# Shaping a minibinder against a laccase domain-containing protein

The target is a laccase domain-containing protein from Helicobacter bilis, possibly a single domain of it.

Target sequence: MSMVADCNPILVYAKSQNVFAVLHAGRLGVCSKILTHALMLFMRDYGVKTQDICIFIGASIRKCCYKIDKNLALKLIQEFGEKYVICENNSYKFDMIGLLCDEIESFDISLSQVEIYPNCSCCDESYFSYRKENVTGRFGLFANLCD

Starting binder: GYFLLVQFAGNGNFVVDIVEVEDDRLRFKSQKAFSLDPEELELEEEEEDPVLYAFPVDEELTEEELLELARELAREYRRSSSSPGSFLIIRDPN

Predicted starting complex, target first:
Amino acid sequence: MSMVADCNPILVYAKSQNVFAVLHAGRLGVCSKILTHALMLFMRDYGVKTQDICIFIGASIRKCCYKIDKNLALKLIQEFGEKYVICENNSYKFDMIGLLCDEIESFDISLSQVEIYPNCSCCDESYFSYRKENVTGRFGLFANLCD
Amino acid sequence: GYFLLVQFAGNGNFVVDIVEVEDDRLRFKSQKAFSLDPEELELEEEEEDPVLYAFPVDEELTEEELLELARELAREYRRSSSSPGSFLIIRDPN
């Protein structure tokens, strides 16, 4: 396990209003729509039009590595549907990027306005080289949600 | 212009994503990784949660400038703590 648990670093920028936001969206933040809150703030409080929004999603654990237990998988399927839960060989994995992308498109923001760092942080050796390989699940994200 | 998206893990490890602003879009350009001496930084234990910063800059920073930015952020981390999942909006005045 790497130091980069289930957090997605997200940058939202609108040049037209010269405003940007930085989000650290873990699983609970993704599921509770923290990105939607940022987008609504841009549109409601800064008058940003959807075509003027651009988004960068940085390195995070991706669906190839992000295992979840069966109870969580069932809850996610019930809330968001089967699309984001991948069942392989009696294991379940969660596609946070897929959920984020569909969330973005629900605002009529084209994915051409989104840049996604392509590599899984769990698979990327550059993220492992600084932590002695024993840093797993360290972002105990349940206790670190921003409230 | 560029954004520097900086992640600091508290153990002296920094990852900086250099994100270019081009044609009103964000484009990933490159990533740099640094390891600062934990003894110099007086880190108490292994890192907890990473801290995320974003900086708009007009020009690419040199590696030396990025390293100095990393040192400055490490000093700020010691003076205060920040939680993962923090929501920050910075309006850049014209």

All structures and binding changes described here are a computational model's predictions, not laboratory observations.

## The binder's strands and adjoining loops

The first variant is V15M+G85A. Binder Val15, on strand 2, rests against target Tyr127, while Gly85, in a binder loop, grazes target His24. The variant scores about level with the start, which remains the working design. The binder repositions, bringing Met15 against target Phe128, and Ala85 makes only glancing contacts. Trading one aromatic partner for another probably offers little.

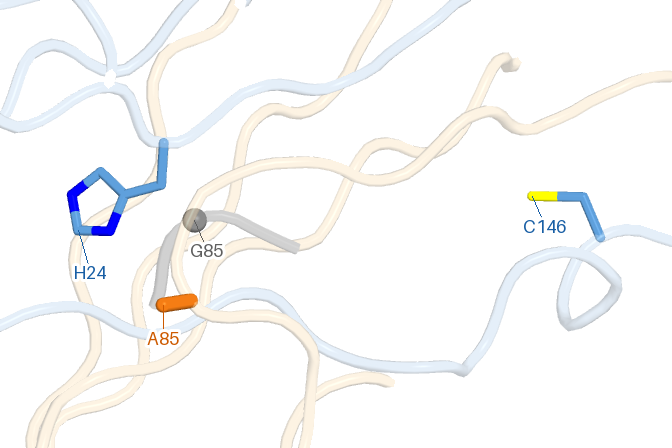
G85A near target His24, with the old side chain in gray, the new one in orange and target residues in blue. Only one of the repeated predictions is pictured each time, with dashes for its possible hydrogen bonds; the discussion ignores those that don't recur across predictions.

In E46W+D49I+I90Y, binder loop residue Glu46 has no lasting partner, Asp49 brushes target Gly140, and Ile90, on binder strand 5, skims target Val19 and Phe20. The ranking is essentially unchanged, and the mutations are not kept. Tyr90 forms a backbone hydrogen bond with target Phe20, but binder Asp17 leaves target Phe56, so gains and losses may cancel.

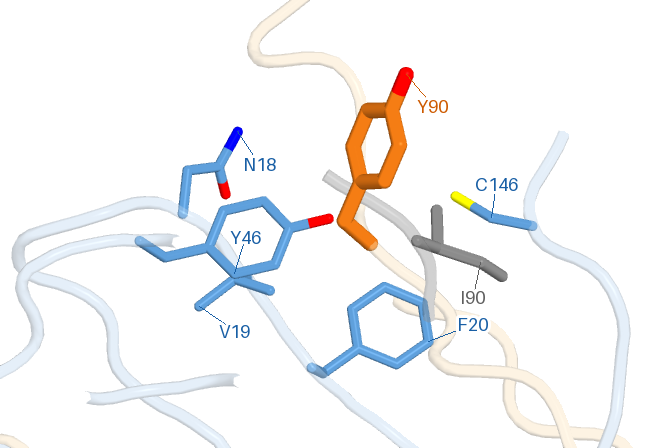
I90Y with target Asn18, Val19, Phe20 and Tyr46.

F3R+N11Q changes binder Phe3, which lies on strand 1 against target Leu11, Tyr13 and Phe20, and Asn11, a binder loop residue without a regular contact. It scores far below the working design and is dropped. The model can no longer place the binder reliably. The likely cause is a charged arginine facing a hydrophobic patch, although N11Q is not tested separately.

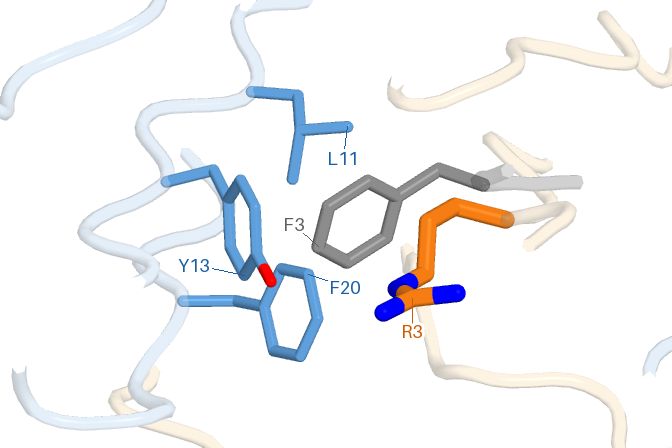
F3R with target Leu11, Tyr13 and Phe20.

Next is F14V+S86D+D92R. Binder Phe14, on strand 2, has no consistent partner, and the loop residues Ser86 and Asp92 lightly touch target His24 and Asn18, respectively. This variant comes out ahead in the prediction and becomes the working design.

In the adjusted complex, Asp86 hydrogen-bonds to target His24 and the backbone of Gly26 and Gly29, a setting well suited to a small acceptor such as a carboxylate. Arg92 bonds to the backbone of target Gln17 and Asn18 and lies against Tyr46. Between them, binder Leu88 and Ile90 gain contacts with target His37 and Phe42. The two polar mutations plausibly fasten both ends of strand 5, though their contributions cannot be separated.

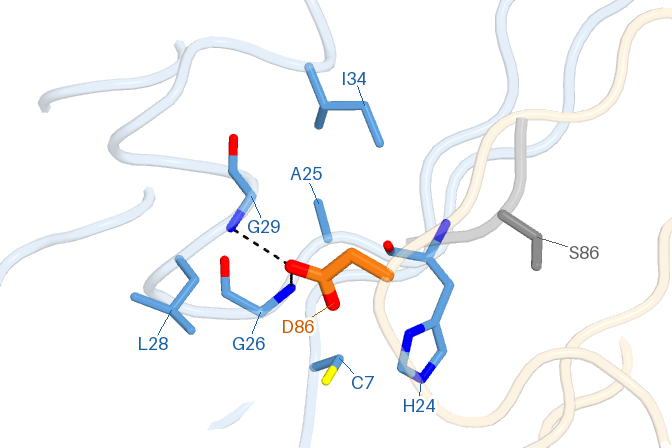
S86D with target His24, Ala25, Gly26 and Gly29, the old binder overlaid on the new pose.

## Hydrophobic patches and the strand 5 edge

F3A+L88A shortens binder Phe3, which meets target Leu11, Tyr13 and Phe20, and binder Leu88, which reaches from strand 5 to target Leu23, Ile34, His37 and Ala38. The calculation strongly disfavors it, so the working design stands. Ala3 retains only target Phe20, and Ala88 is left with a backbone bond to target Val22. New contacts elsewhere, including a salt bridge from binder Asp23 to target Lys15, apparently cannot make up for two poorly covered hydrophobic sites.

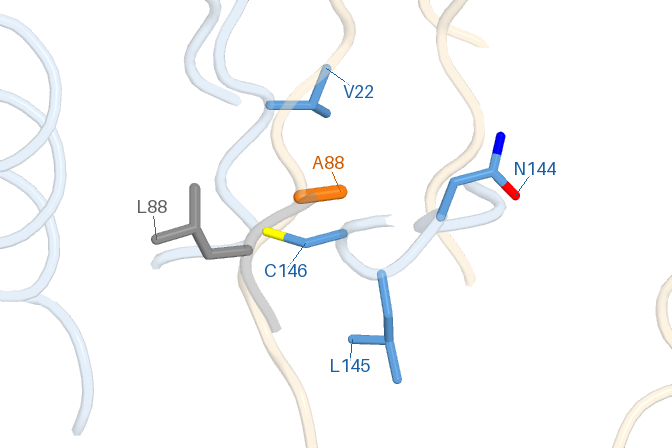
L88A with target Val22, Asn144 and Leu145, the old binder overlaid on the new pose.

L26Q+F87Q introduces two glutamines. Binder Leu26, on strand 3, nestles among target Leu11, Tyr13, Cys54, Ile55 and Phe56. Binder Phe87, on strand 5, leans on target His24 and shares a backbone hydrogen bond with it. The variant ranks much worse and is discarded. No dependable binding arrangement emerges, perhaps because polar amides are costly to bury where hydrocarbon sat. Either mutation could be responsible.

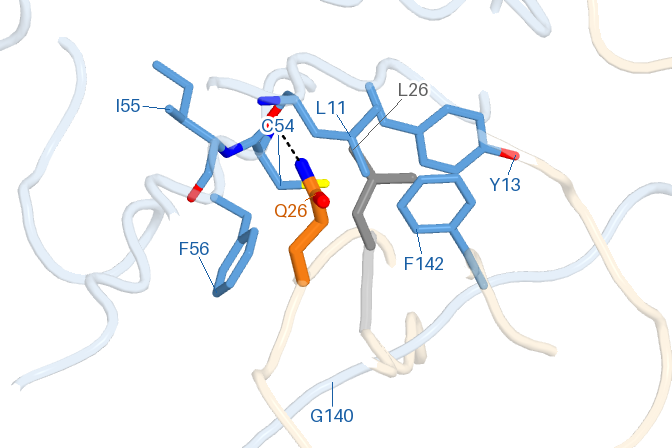
L26Q with target Leu11, Tyr13, Cys54, Ile55 and Phe56.

V19I+F87Y alters binder Val19, on strand 2 against target Phe56, and again binder Phe87, beside target His24. It scores above the working design and replaces it. The binder moves, but both new residues keep the same partners, so the contacts do not explain the gain. Unlike glutamine, tyrosine preserves the aromatic ring at position 87, which may matter next to a histidine.

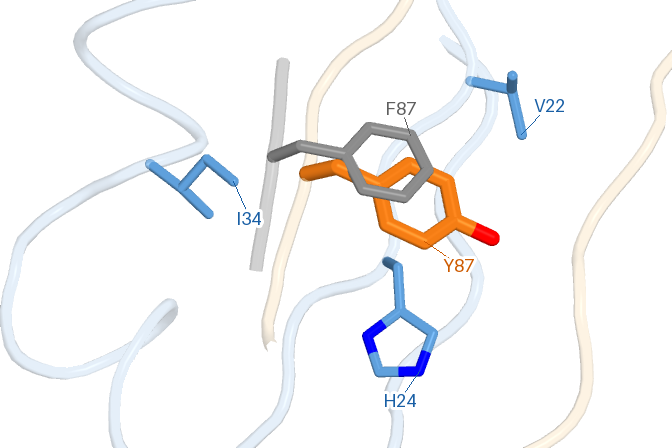
F87Y with target Val22, His24 and Ile34.

In P50M+I90Y, binder loop residue Pro50 only grazes target His24, while binder Ile90 now sits against target Leu41, Phe42 and Tyr46. The pair comes out behind and is not adopted. Met50 reaches target Tyr130, Tyr90 turns to target Phe20, and binder Asp86 exchanges its side-chain bond to target His24 for a backbone one. I90Y belonged to a neutral variant earlier, when isoleucine had little contact to lose. It may cost more now, or P50M may be the cause.

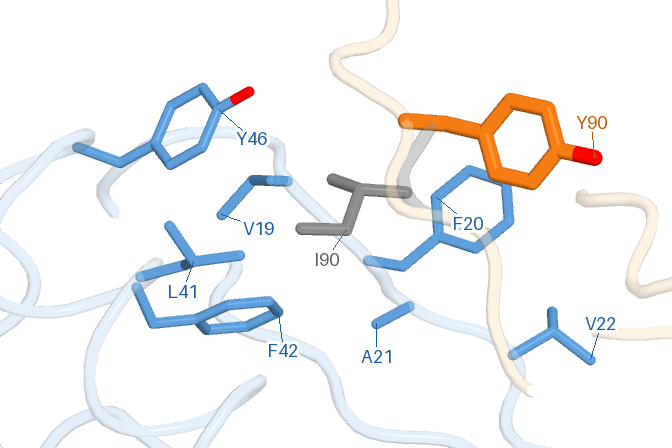
I90Y with target Phe20, Leu41, Phe42 and Tyr46.

A33R+L88I changes binder Ala33, on strand 3 without a stable partner, and binder Leu88, which here touches target Leu23, Ile34 and Ala38. The calculation favors the variant, and both mutations carry forward. Arg33 forms a salt bridge with target Asp124, while Ile88 keeps leucine's partners and adds target His37. The new charge pair, a closer fit against the target helix, or both could account for the improvement.

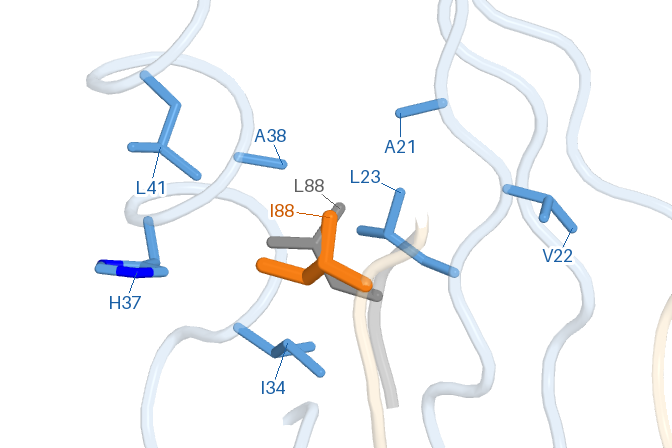
L88I with target Leu23, Ile34, His37 and Ala38.

## The binder's Pro50 loop and the start of strand 3

P50Q+I89V+R91G involves binder Pro50, which now touches target Cys7 and bonds through its backbone to His24. On binder strand 5, Ile89 and Arg91 pair backbones with target Val22 and Phe20, and Arg91 also lies against that phenylalanine. The variant ranks worse and is set aside. The strand pairing survives, but Gln50 gives up both of proline's contacts for target Ala5, and Gly91 has no side chain to lay on target Phe20. Removing proline and adding glycine may also loosen the backbone.

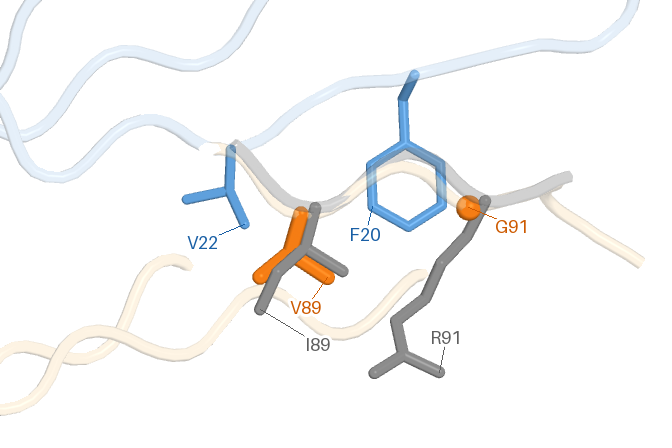
R91G+I89V with target Phe20 and Val22.

R25L+L26F changes neighbors on binder strand 3: Arg25 touches target Gln113, and Leu26 occupies the patch around target Tyr13 and Phe56. The prediction is roughly a tie, leaving the working design as it is. Both replacements keep the same partners, although binder Gln31 loses a hydrogen bond to target Tyr117. The patch seems to accept a larger hydrophobic group without rewarding it.

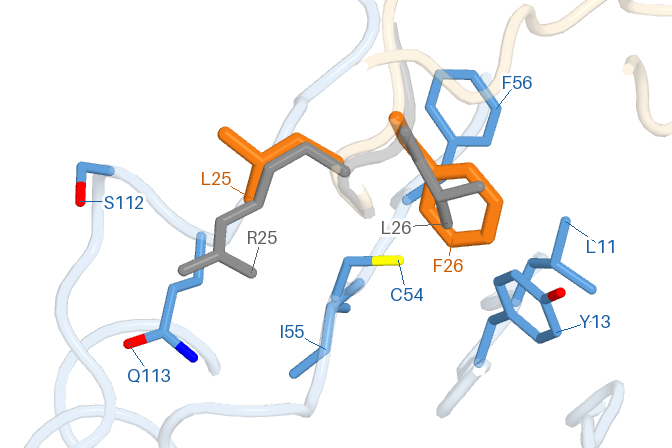
L26F+R25L with target Leu11, Tyr13, Phe56 and Gln113.

P50Q+R91G again replaces the binder proline beside target Cys7 and His24 and the arginine on target Phe20, this time leaving binder Ile89 alone. It scores below the working design and is rejected, so the earlier decline does not require I89V. Gln50 keeps the backbone bond to target His24 but still trades target Cys7 for Ala5. Gly91 retains only its backbone bond, and binder Ile90 slips off target Leu41.

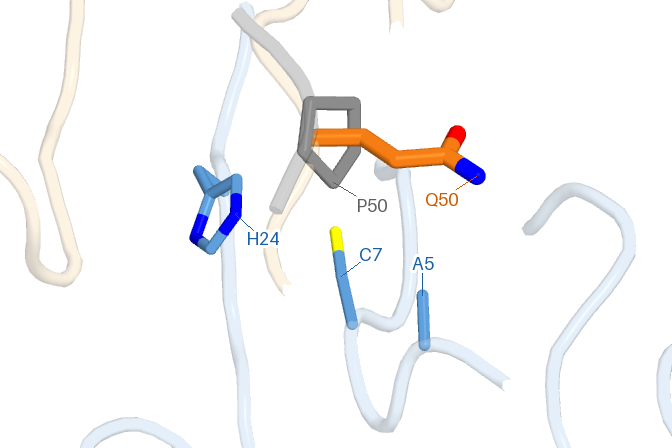
P50Q with target Ala5, Cys7 and His24.

Y2R+P50Q+V51L combines that proline mutation with changes to binder Tyr2 and Val51, on strands 1 and 4, neither of which regularly meets the target. It comes out behind and is not kept. Arg2 and Leu51 find no partners, while Gln50 keeps its backbone bond but loses target Cys7. The salt bridge from binder Asp24 to target Lys15 also disappears. Every variant replacing Pro50 ranks worse, suggesting that its rigid ring shapes this loop, though it is never mutated alone.

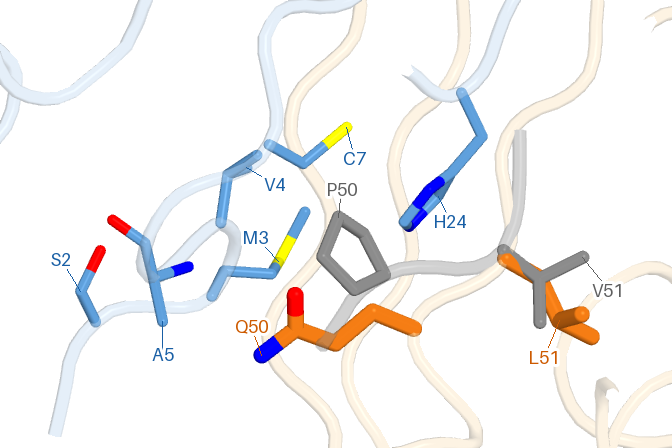
P50Q+V51L with target Ala5, Cys7 and His24.

## Polar contacts around the hydrophobic center

F3M+D17E+D86M alters binder Phe3 on its hydrophobic patch, binder Asp17 on strand 2 beside target Phe56, and binder Asp86, which bonds to target His24, Gly26 and Gly29. It scores far below the working design and is dropped. Met3 loses target Tyr13, and Met86 touches target Gly29 and Ile34 but makes none of aspartate's hydrogen bonds. These losses probably outweigh a new bond from Glu17 to the backbone of target Ala59.

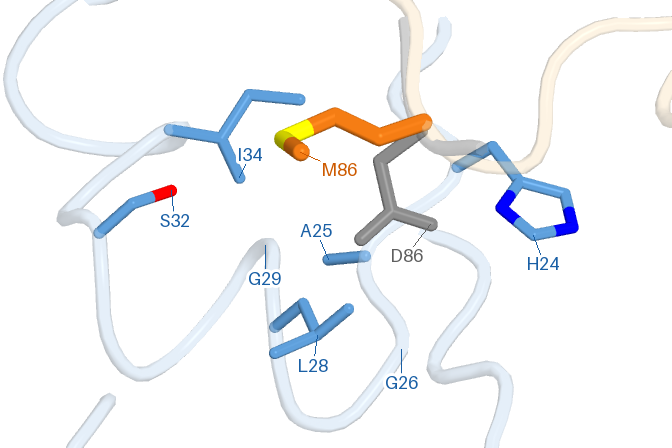
D86M with target His24, Gly26, Gly29 and Ile34.

In Q31M+R33P+I89V, binder Gln31, on strand 3, hydrogen-bonds to target Tyr117 and pairs backbones with target Val135. Binder Arg33 holds the salt bridge to target Asp124, and Ile89 pairs with target Val22. The variant is heavily disfavored by the calculation and is not adopted. Met31 only brushes target Tyr117 and Pro33 has no partner, while Val89 keeps its backbone bond. The lost polar links are the likely reason, and proline, lacking a backbone NH, may also distort the strand.

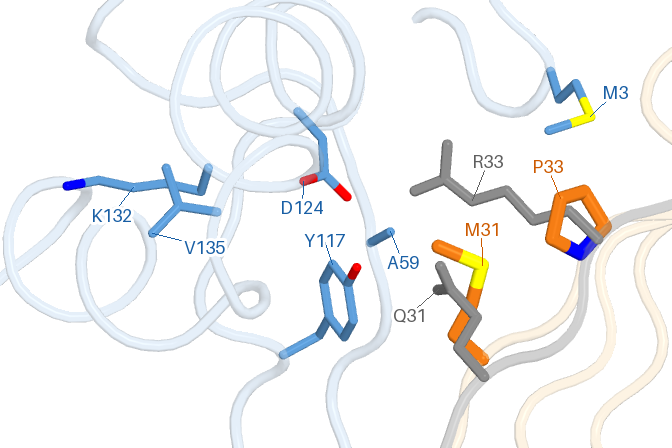
Q31M+R33P with target Tyr117, Asp124 and Val135.

## The whole interface

The best design carries F14V+V19I+A33R+S86D+F87Y+L88I+D92R and ranks far better than the start in the prediction.

Final binder: GYFLLVQFAGNGNVVVDIIEVEDDRLRFKSQKRFSLDPEELELEEEEEDPVLYAFPVDEELTEEELLELARELAREYRRSSSSPGDYIIIRRPN

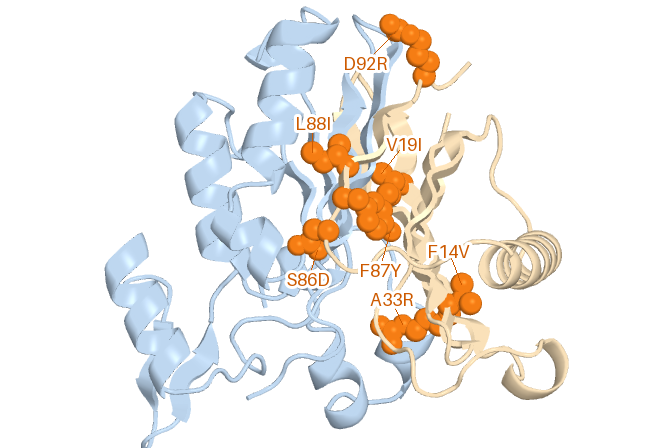
The final complex, with the target in pale blue, the binder in pale orange and side chains that differ from the start as orange spheres.

The predictions favor a binder that covers target Leu11, Tyr13, Phe20 and Phe56 with hydrophobic side chains: phenylalanine at binder position 3, isoleucine at 19, and leucine or phenylalanine at 26. They also favor strand 5 pairing with the target backbone from Phe20 to His24, with an aromatic residue at binder position 87 and branched aliphatic residues at 88 and 90 facing the target helix.

Around this center, the preferred design uses binder Asp86 to hydrogen-bond to target His24 and the following loop, Arg92 to reach the backbone of target Gln17 and Asn18, Gln31 to bond to target Tyr117, and Arg33 to pair with target Asp124. It also retains binder Pro50.

Because the mutations come in groups, these individual preferences are inferences. With that caution, the predictions argue against charged, polar or very small residues at the hydrophobic sites, nonpolar replacements for the polar anchors, and glycine or proline in the contacting strands.